The target is a Cupin type-2 domain-containing protein from Actinomycetes.

Target sequence: MSAPSLGQHVMVGKLPTTFEVLADQVADAYSVVRQIIPPAVLMLPHTHENEDQVAIVLRGHLGVLVGAREWTVGPGEIAVRPRGLVHSVWNATSEDVEILEITSPGGFEHYFVSMGDLTARDALAQAPQLAAEWRISQSPEIAARLAEQFGVAL

Starting nanobody, numbered sequentially along the chain: QVQLVESGGGSVQAGGSLRLSCAASGSTFRIFIFGWFRQAPGKEREGVAALRTRIGKTYYADSVKGRFTVSLDNAKNTVYLQMNSLKPEDTALYYCAALVYLPSGYLDPSLYNYWGQGTQVTVSA

Folding the sequences together gives this model.
Amino acid sequence: MSAPSLGQHVMVGKLPTTFEVLADQVADAYSVVRQIIPPAVLMLPHTHENEDQVAIVLRGHLGVLVGAREWTVGPGEIAVRPRGLVHSVWNATSEDVEILEITSPGGFEHYFVSMGDLTARDALAQAPQLAAEWRISQSPEIAARLAEQFGVAL
Amino acid sequence: QVQLVESGGGSVQAGGSLRLSCAASGSTFRIFIFGWFRQAPGKEREGVAALRTRIGKTYYADSVKGRFTVSLDNAKNTVYLQMNSLKPEDTALYYCAALVYLPSGYLDPSLYNYWGQGTQVTVSA
């Protein structure tokens, strides 16, 4: 497993991911990745202890959960996902959704590159250990509800 | 996979100095923060000093400010703790630790991912 590099492309599970801003460019203040979320894809609902995330939708319509709130975010709109609140995103439409994913503080690109390595090695069963290392808790019971409600899957 | 090995512990009289070293190996590019911790017999492990690897900023417990200095040699992946004006109260097992993410605080031992096995520092009156 290597350090993330600017412009690197990896698959994070089902999500094509490109590294746009690395933490070392901005004194560890934040990082930015570009992601494509294919139709019917649901991200496992989870809670960060240490990171806030902002998604800026470039195209498509993104389903969003933050805490108890569910809504849809379209092109040019922003979803703020603060630490301490469970969040998830999904694509319940028939077209790709493309986002910029800003994470603060920086360093989360290392999580994405590690997930890319697990994906490439067909080793996603190790994803819970990686999440625990980053103090990210997972909420699979919420995943089941969203999957049924919106016709999406992990 | 980060491994940390401390060295440089020993015995010294009050007022003396010691320099601890912590050599990091493995996926060292993942390390955002090095921390130094200590544990005296019968006490909880406590934060001593921390260093953010990319920006070089340092943090110290109030009990050691002005006496201890943490520094990093990036070429050797080695962090140091220079301990001056040592007191008997500094007697403890000293640990090096590493964080692979950036939390809001750096002197809480529960936050750290990787730990060395420790090196003993004994300060006699």

All structures and outcomes here come from model predictions, not from experiments.

What does Tyr101His do in the binder's CDR3, where the tyrosine rests against the target's Asn50, Trp134 and Arg135?

The variant is predicted to bind far worse than the starting design, which remains the running best. It cannot be placed reliably on the target. The smaller, more polar ring probably covers this patch poorly.

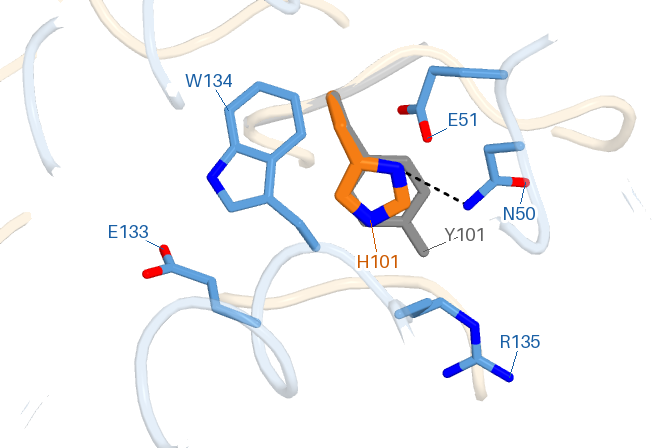
Tyr101His near target Asn50, Trp134 and Arg135, with the old side chain gray, the new one orange and target residues blue. In every panel, a dashed line is a polar contact in that particular model; only those that persist from model to model count as bonds in the text.

How does Leu99Arg+Ser104Gly fare, given that in CDR3 Leu99 has no stable target contact and Ser104 only grazes the target's Asn50?

Predicted binding is far worse, with no dependable pose. Direct contacts do not explain this, though either replacement might disturb the loop's shape.

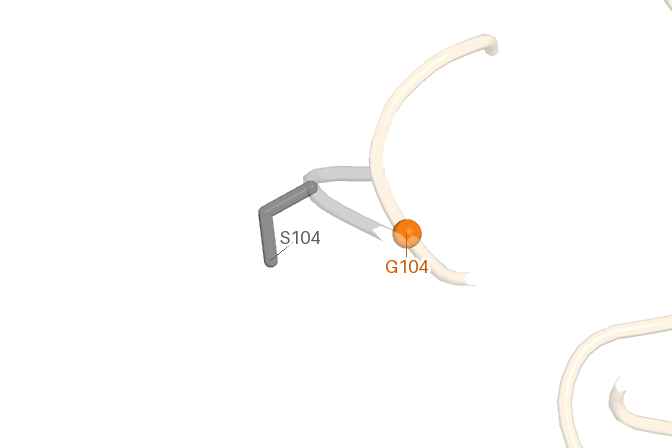
Ser104Gly, with no target residue close enough to draw.

What follows from Arg30Asn in CDR1, where the arginine forms a salt bridge with the target's Glu133?

This variant is predicted to bind worse. Its placement is uncertain, but a short, neutral asparagine cannot keep the charge pair, a likely cause.

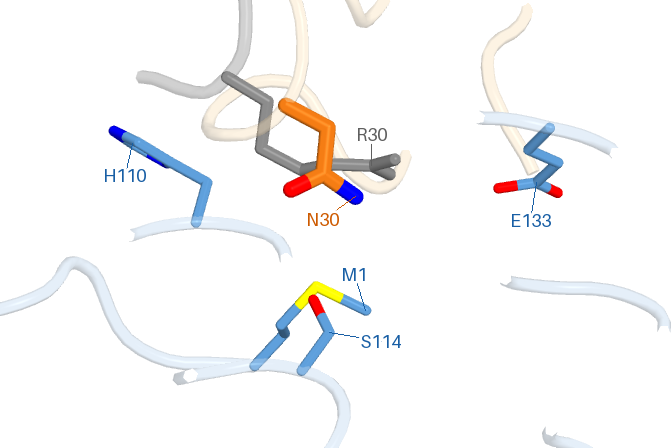
Arg30Asn near target Met1, His110, Ser114 and Glu133.

What about Arg30Ala+Asn113Gly, replacing both that arginine and a CDR3 asparagine that hydrogen-bonds to the backbone of target Glu133?

The pair is predicted to bind far worse and yields no trustworthy complex. Both links to Glu133 are plausibly weakened, though their shares cannot be separated.

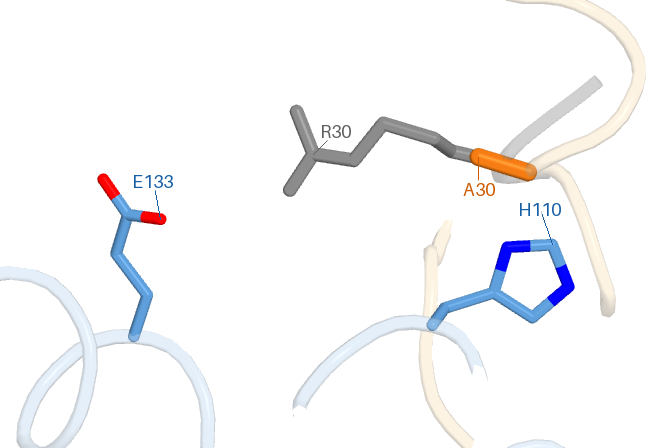
Arg30Ala near target His110 and Glu133.

In CDR3, Tyr101 lies against the target's Trp134 patch, Leu102 meets target Asp28 and Pro105, and Leu111 brushes target Arg135. What does Tyr101Leu+Leu102Phe+Leu111Asp do?

Far worse binding is predicted, and the new contacts are unclear. Reshaping two neighboring packing residues may spoil the fit, and the added acid could also contribute.

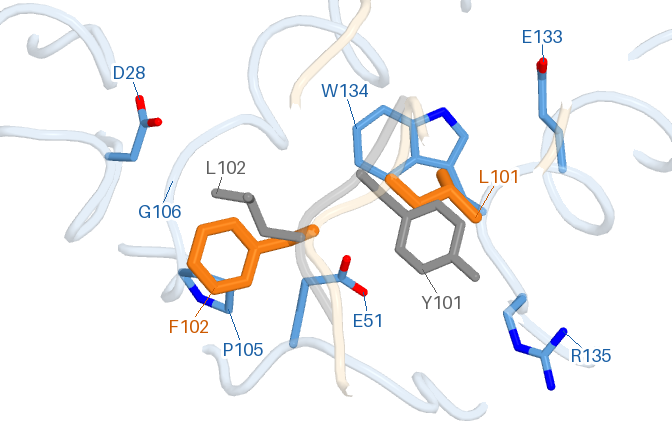
Tyr101Leu+Leu102Phe laid onto the earlier pose, near target Asp28, Pro105, Trp134 and Arg135.

How does Ile55Asn affect the design, when this CDR2 isoleucine sits against the target's Ala27?

It is predicted to bind worse. Asn55 holds no lasting contact, and although binder Arg54 now reaches Ala27, binder Phe29 loses the target's Ser2, Ala3 and His110. A polar amide probably suits alanine's methyl group less well than isoleucine does.

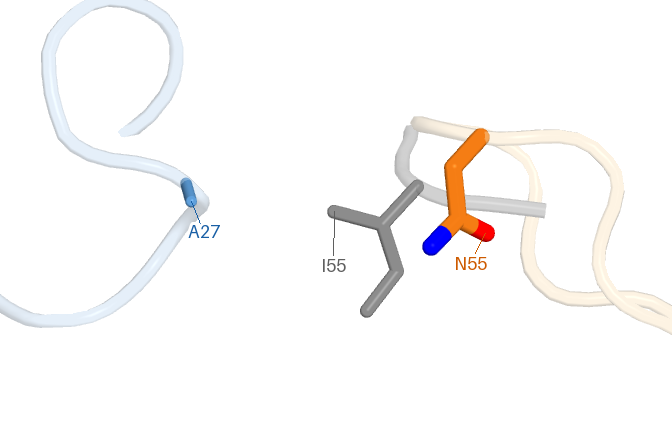
Ile55Asn near target Ala27.

Binder Arg54 in CDR2 pairs with the target's Asp24 and Asp28 and hydrogen-bonds to its His110. What happens with Arg54His+Leu111Tyr+Asn113Glu, which also replaces the residues grazing target Arg135 and bonding to the Glu133 backbone?

The variant is predicted to bind far worse, without a settled pose. Histidine is probably a poor partner for the aspartates, and the new glutamate may repel Glu133, but no replacement is tested alone.

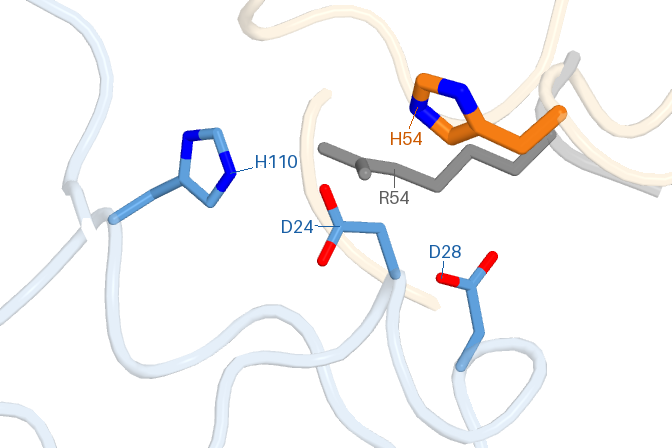
Arg54His laid onto the earlier pose, near target Asp24, Asp28 and His110.

What comes of Thr53Lys+Leu99Arg+Ser104Gly, which joins the earlier CDR3 pair to a replacement at a CDR2 position lacking stable target contact?

Binding is again predicted to be far worse, so the starting design is still the running best. No reliable complex emerges, and the lysine evidently fails to rescue the pair.

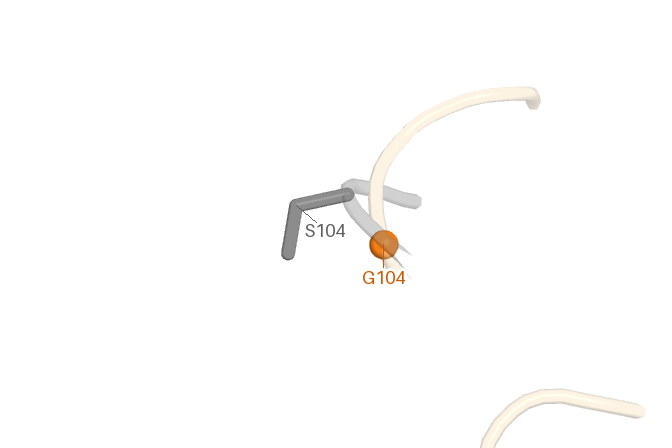
Ser104Gly, with no target residue within drawing distance.

Phe29 in CDR1 nestles against the target's Met1, Ser2, Ala3 and His110, while Pro103 and Ser104 in CDR3 skim its Asn50. How does Phe29Trp+Pro103Gly+Ser104Asp fare?

It is predicted to bind better and becomes the running best. Trp29 keeps the old partners and adds target Pro4 and Val113. Gly103 and Asp104 still only skim Asn50, and binder Arg54 loses its hydrogen bond to His110. The larger ring's reach is a plausible reason, although the three replacements share the credit.

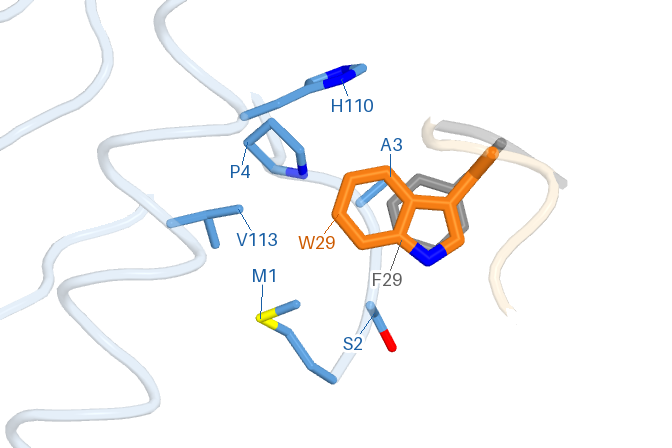
Phe29Trp near target Met1, Ser2, Ala3, Pro4, His110 and Val113.

On this new background, what does Trp29Phe+Thr53Ala do, replacing that tryptophan and the CDR2 threonine that has no regular target partner?

Predicted binding is far worse, and the pose becomes uncertain. This fits a role for the larger ring against target Pro4 and Val113, but Thr53Ala may also cost something.

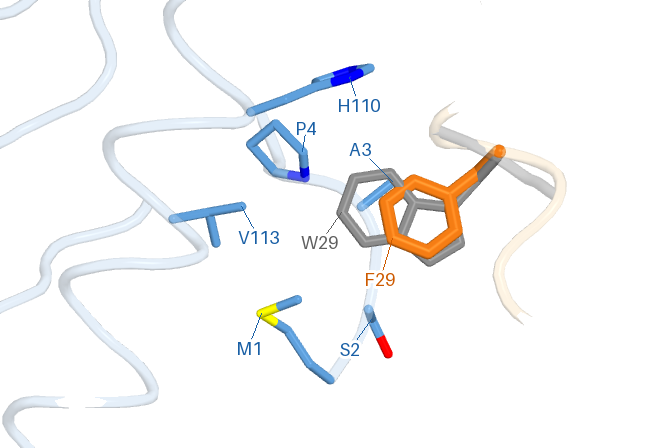
Trp29Phe laid onto the earlier pose, near target Met1 through Pro4, His110 and Val113.

What is the effect of Arg30Tyr, which puts an aromatic ring in place of the arginine paired with target Glu133?

The variant is predicted to bind far worse and has no convincing placement. Like asparagine and alanine, tyrosine is uncharged, suggesting that the salt bridge is what matters here.

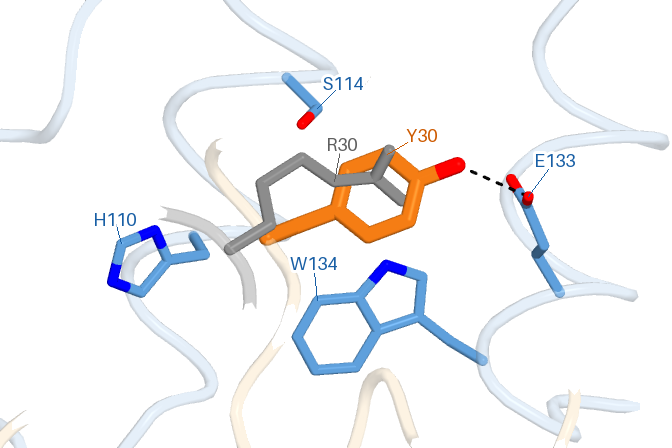
Arg30Tyr near target His110, Ser114, Glu133 and Trp134.

Val100 in CDR3 presses against the same target Glu133. How does Val100Arg turn out?

It is predicted to bind far worse, with no dependable geometry. Despite the nearby acid, a long, charged side chain may not fit where compact valine does.

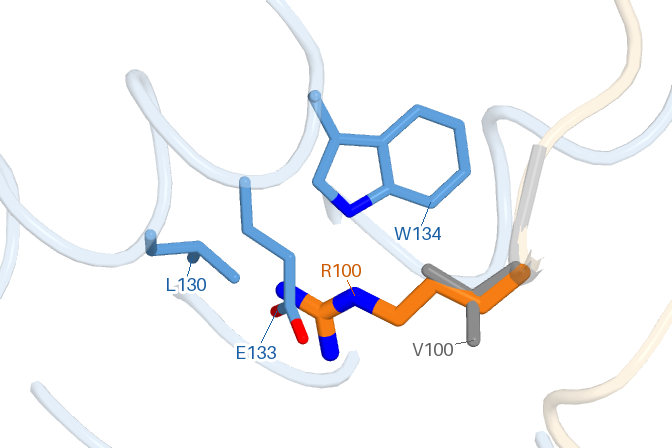
Val100Arg laid onto the earlier pose, near target Leu130, Glu133 and Trp134.

And what of Val100Tyr, at that same contact with Glu133?

Far worse binding is predicted here too. Tyr100 only brushes target Glu133 and Trp134, and binder Tyr114 loses its hydrogen bond to Glu133. Both variants at this position point to limited room.

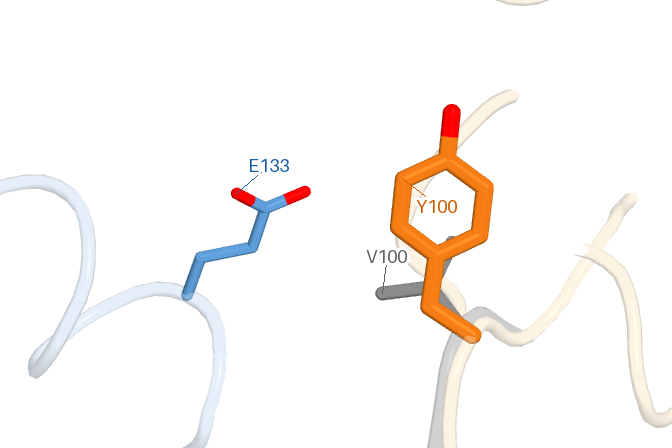
Val100Tyr near target Glu133.

What happens with Tyr101Asp, where the binder's ring lies against target Asn50, Trp134 and Arg135?

This variant is predicted to bind far worse, and its contacts cannot be assigned. Any attraction to Arg135 seems insufficient to replace the broad ring, consistent with the histidine result.

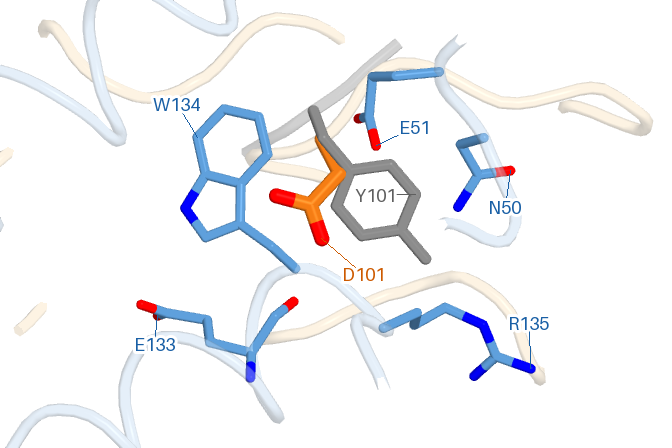
Tyr101Asp near target Asn50, Glu51, Trp134 and Arg135.

What does Leu111Arg do, given that this CDR3 leucine scarcely reaches the target's Arg135?

The variant is predicted to bind better and takes over as the running best. Arg111 forms a salt bridge with target Glu49 and a hydrogen bond with target Asn50. These gains apparently outweigh sitting near the like charge of Arg135.

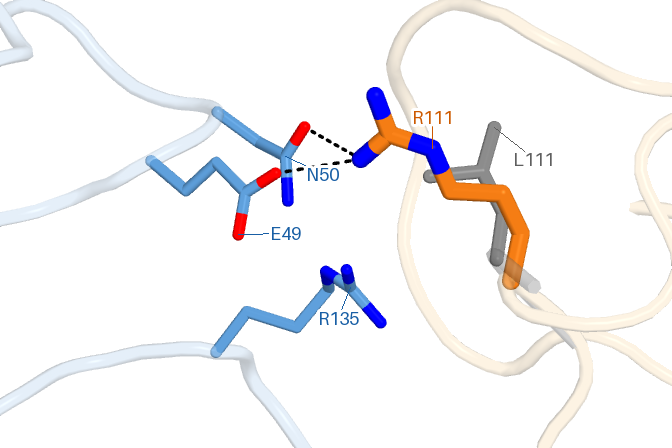
Leu111Arg near target Glu49, Asn50 and Arg135.

Phe32 in CDR1 contacts the target's Asp28, Gly107 and His110, while binder Leu99 still has no steady partner. How does Phe32Ala+Leu99Arg fare?

Better binding is predicted, and both replacements are kept. Neither new residue holds a target contact, but binder Val100 gains packing against target Trp134, and binder Tyr114 against target Glu133. The loops may settle differently, perhaps with alanine making room for arginine. Leu99Arg also appears in two losing variants, so its effect may depend on its neighbors, or Ser104Gly may account for those losses.

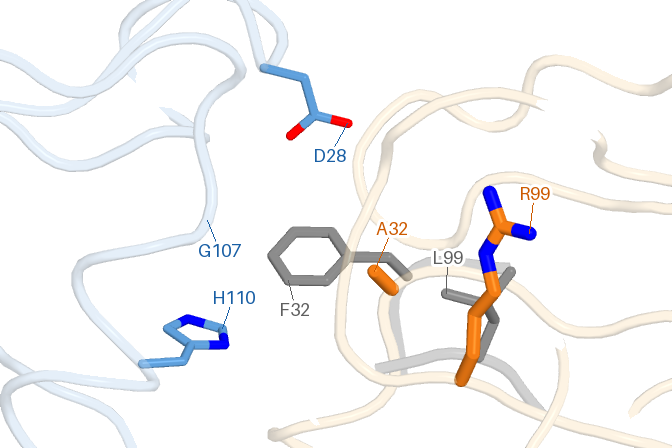
Phe32Ala+Leu99Arg with target Asp28, Gly107 and His110.

The overall best carries Phe29Trp+Phe32Ala+Leu99Arg+Pro103Gly+Ser104Asp+Leu111Arg. It is predicted to bind far better than the starting design, with a confidently modelled interface.

Final sequence: QVQLVESGGGSVQAGGSLRLSCAASGSTWRIAIFGWFRQAPGKEREGVAALRTRIGKTYYADSVKGRFTVSLDNAKNTVYLQMNSLKPEDTALYYCAARVYLGDGYLDPSRYNYWGQGTQVTVSA

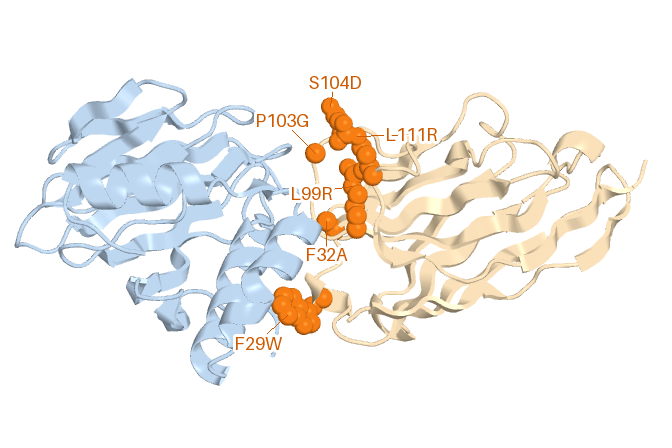
The final complex, with the target pale blue, the binder pale orange and side chains that differ from the start as orange spheres.

The predictions favor a binder that meets this target's acids with arginines: Arg30 for target Glu133, and Arg52 and Arg54 for target Asp28. Arginine is also favored at binder position 111, although its links to target Glu49 and Asn50 are not among the final design's steady contacts.

For packing, they favor large aromatic rings at binder positions 29 and 101, with tryptophan between the target's N-terminus and its His110 helix, and tyrosine against its Asn50, Trp134 and Arg135. Position 100 suits compact valine, and position 55 nonpolar isoleucine. The binder's Leu102, Ser110 and Tyr114 complete the modelled interface, though none is tested alone, while its Phe32 appears dispensable alongside Arg99.

The predictions argue against removing the charge at binder position 30, enlarging 100, shrinking 101 or making 55 polar. They also warn against trading a well-fitting side chain for a charged one merely because an opposite charge lies nearby.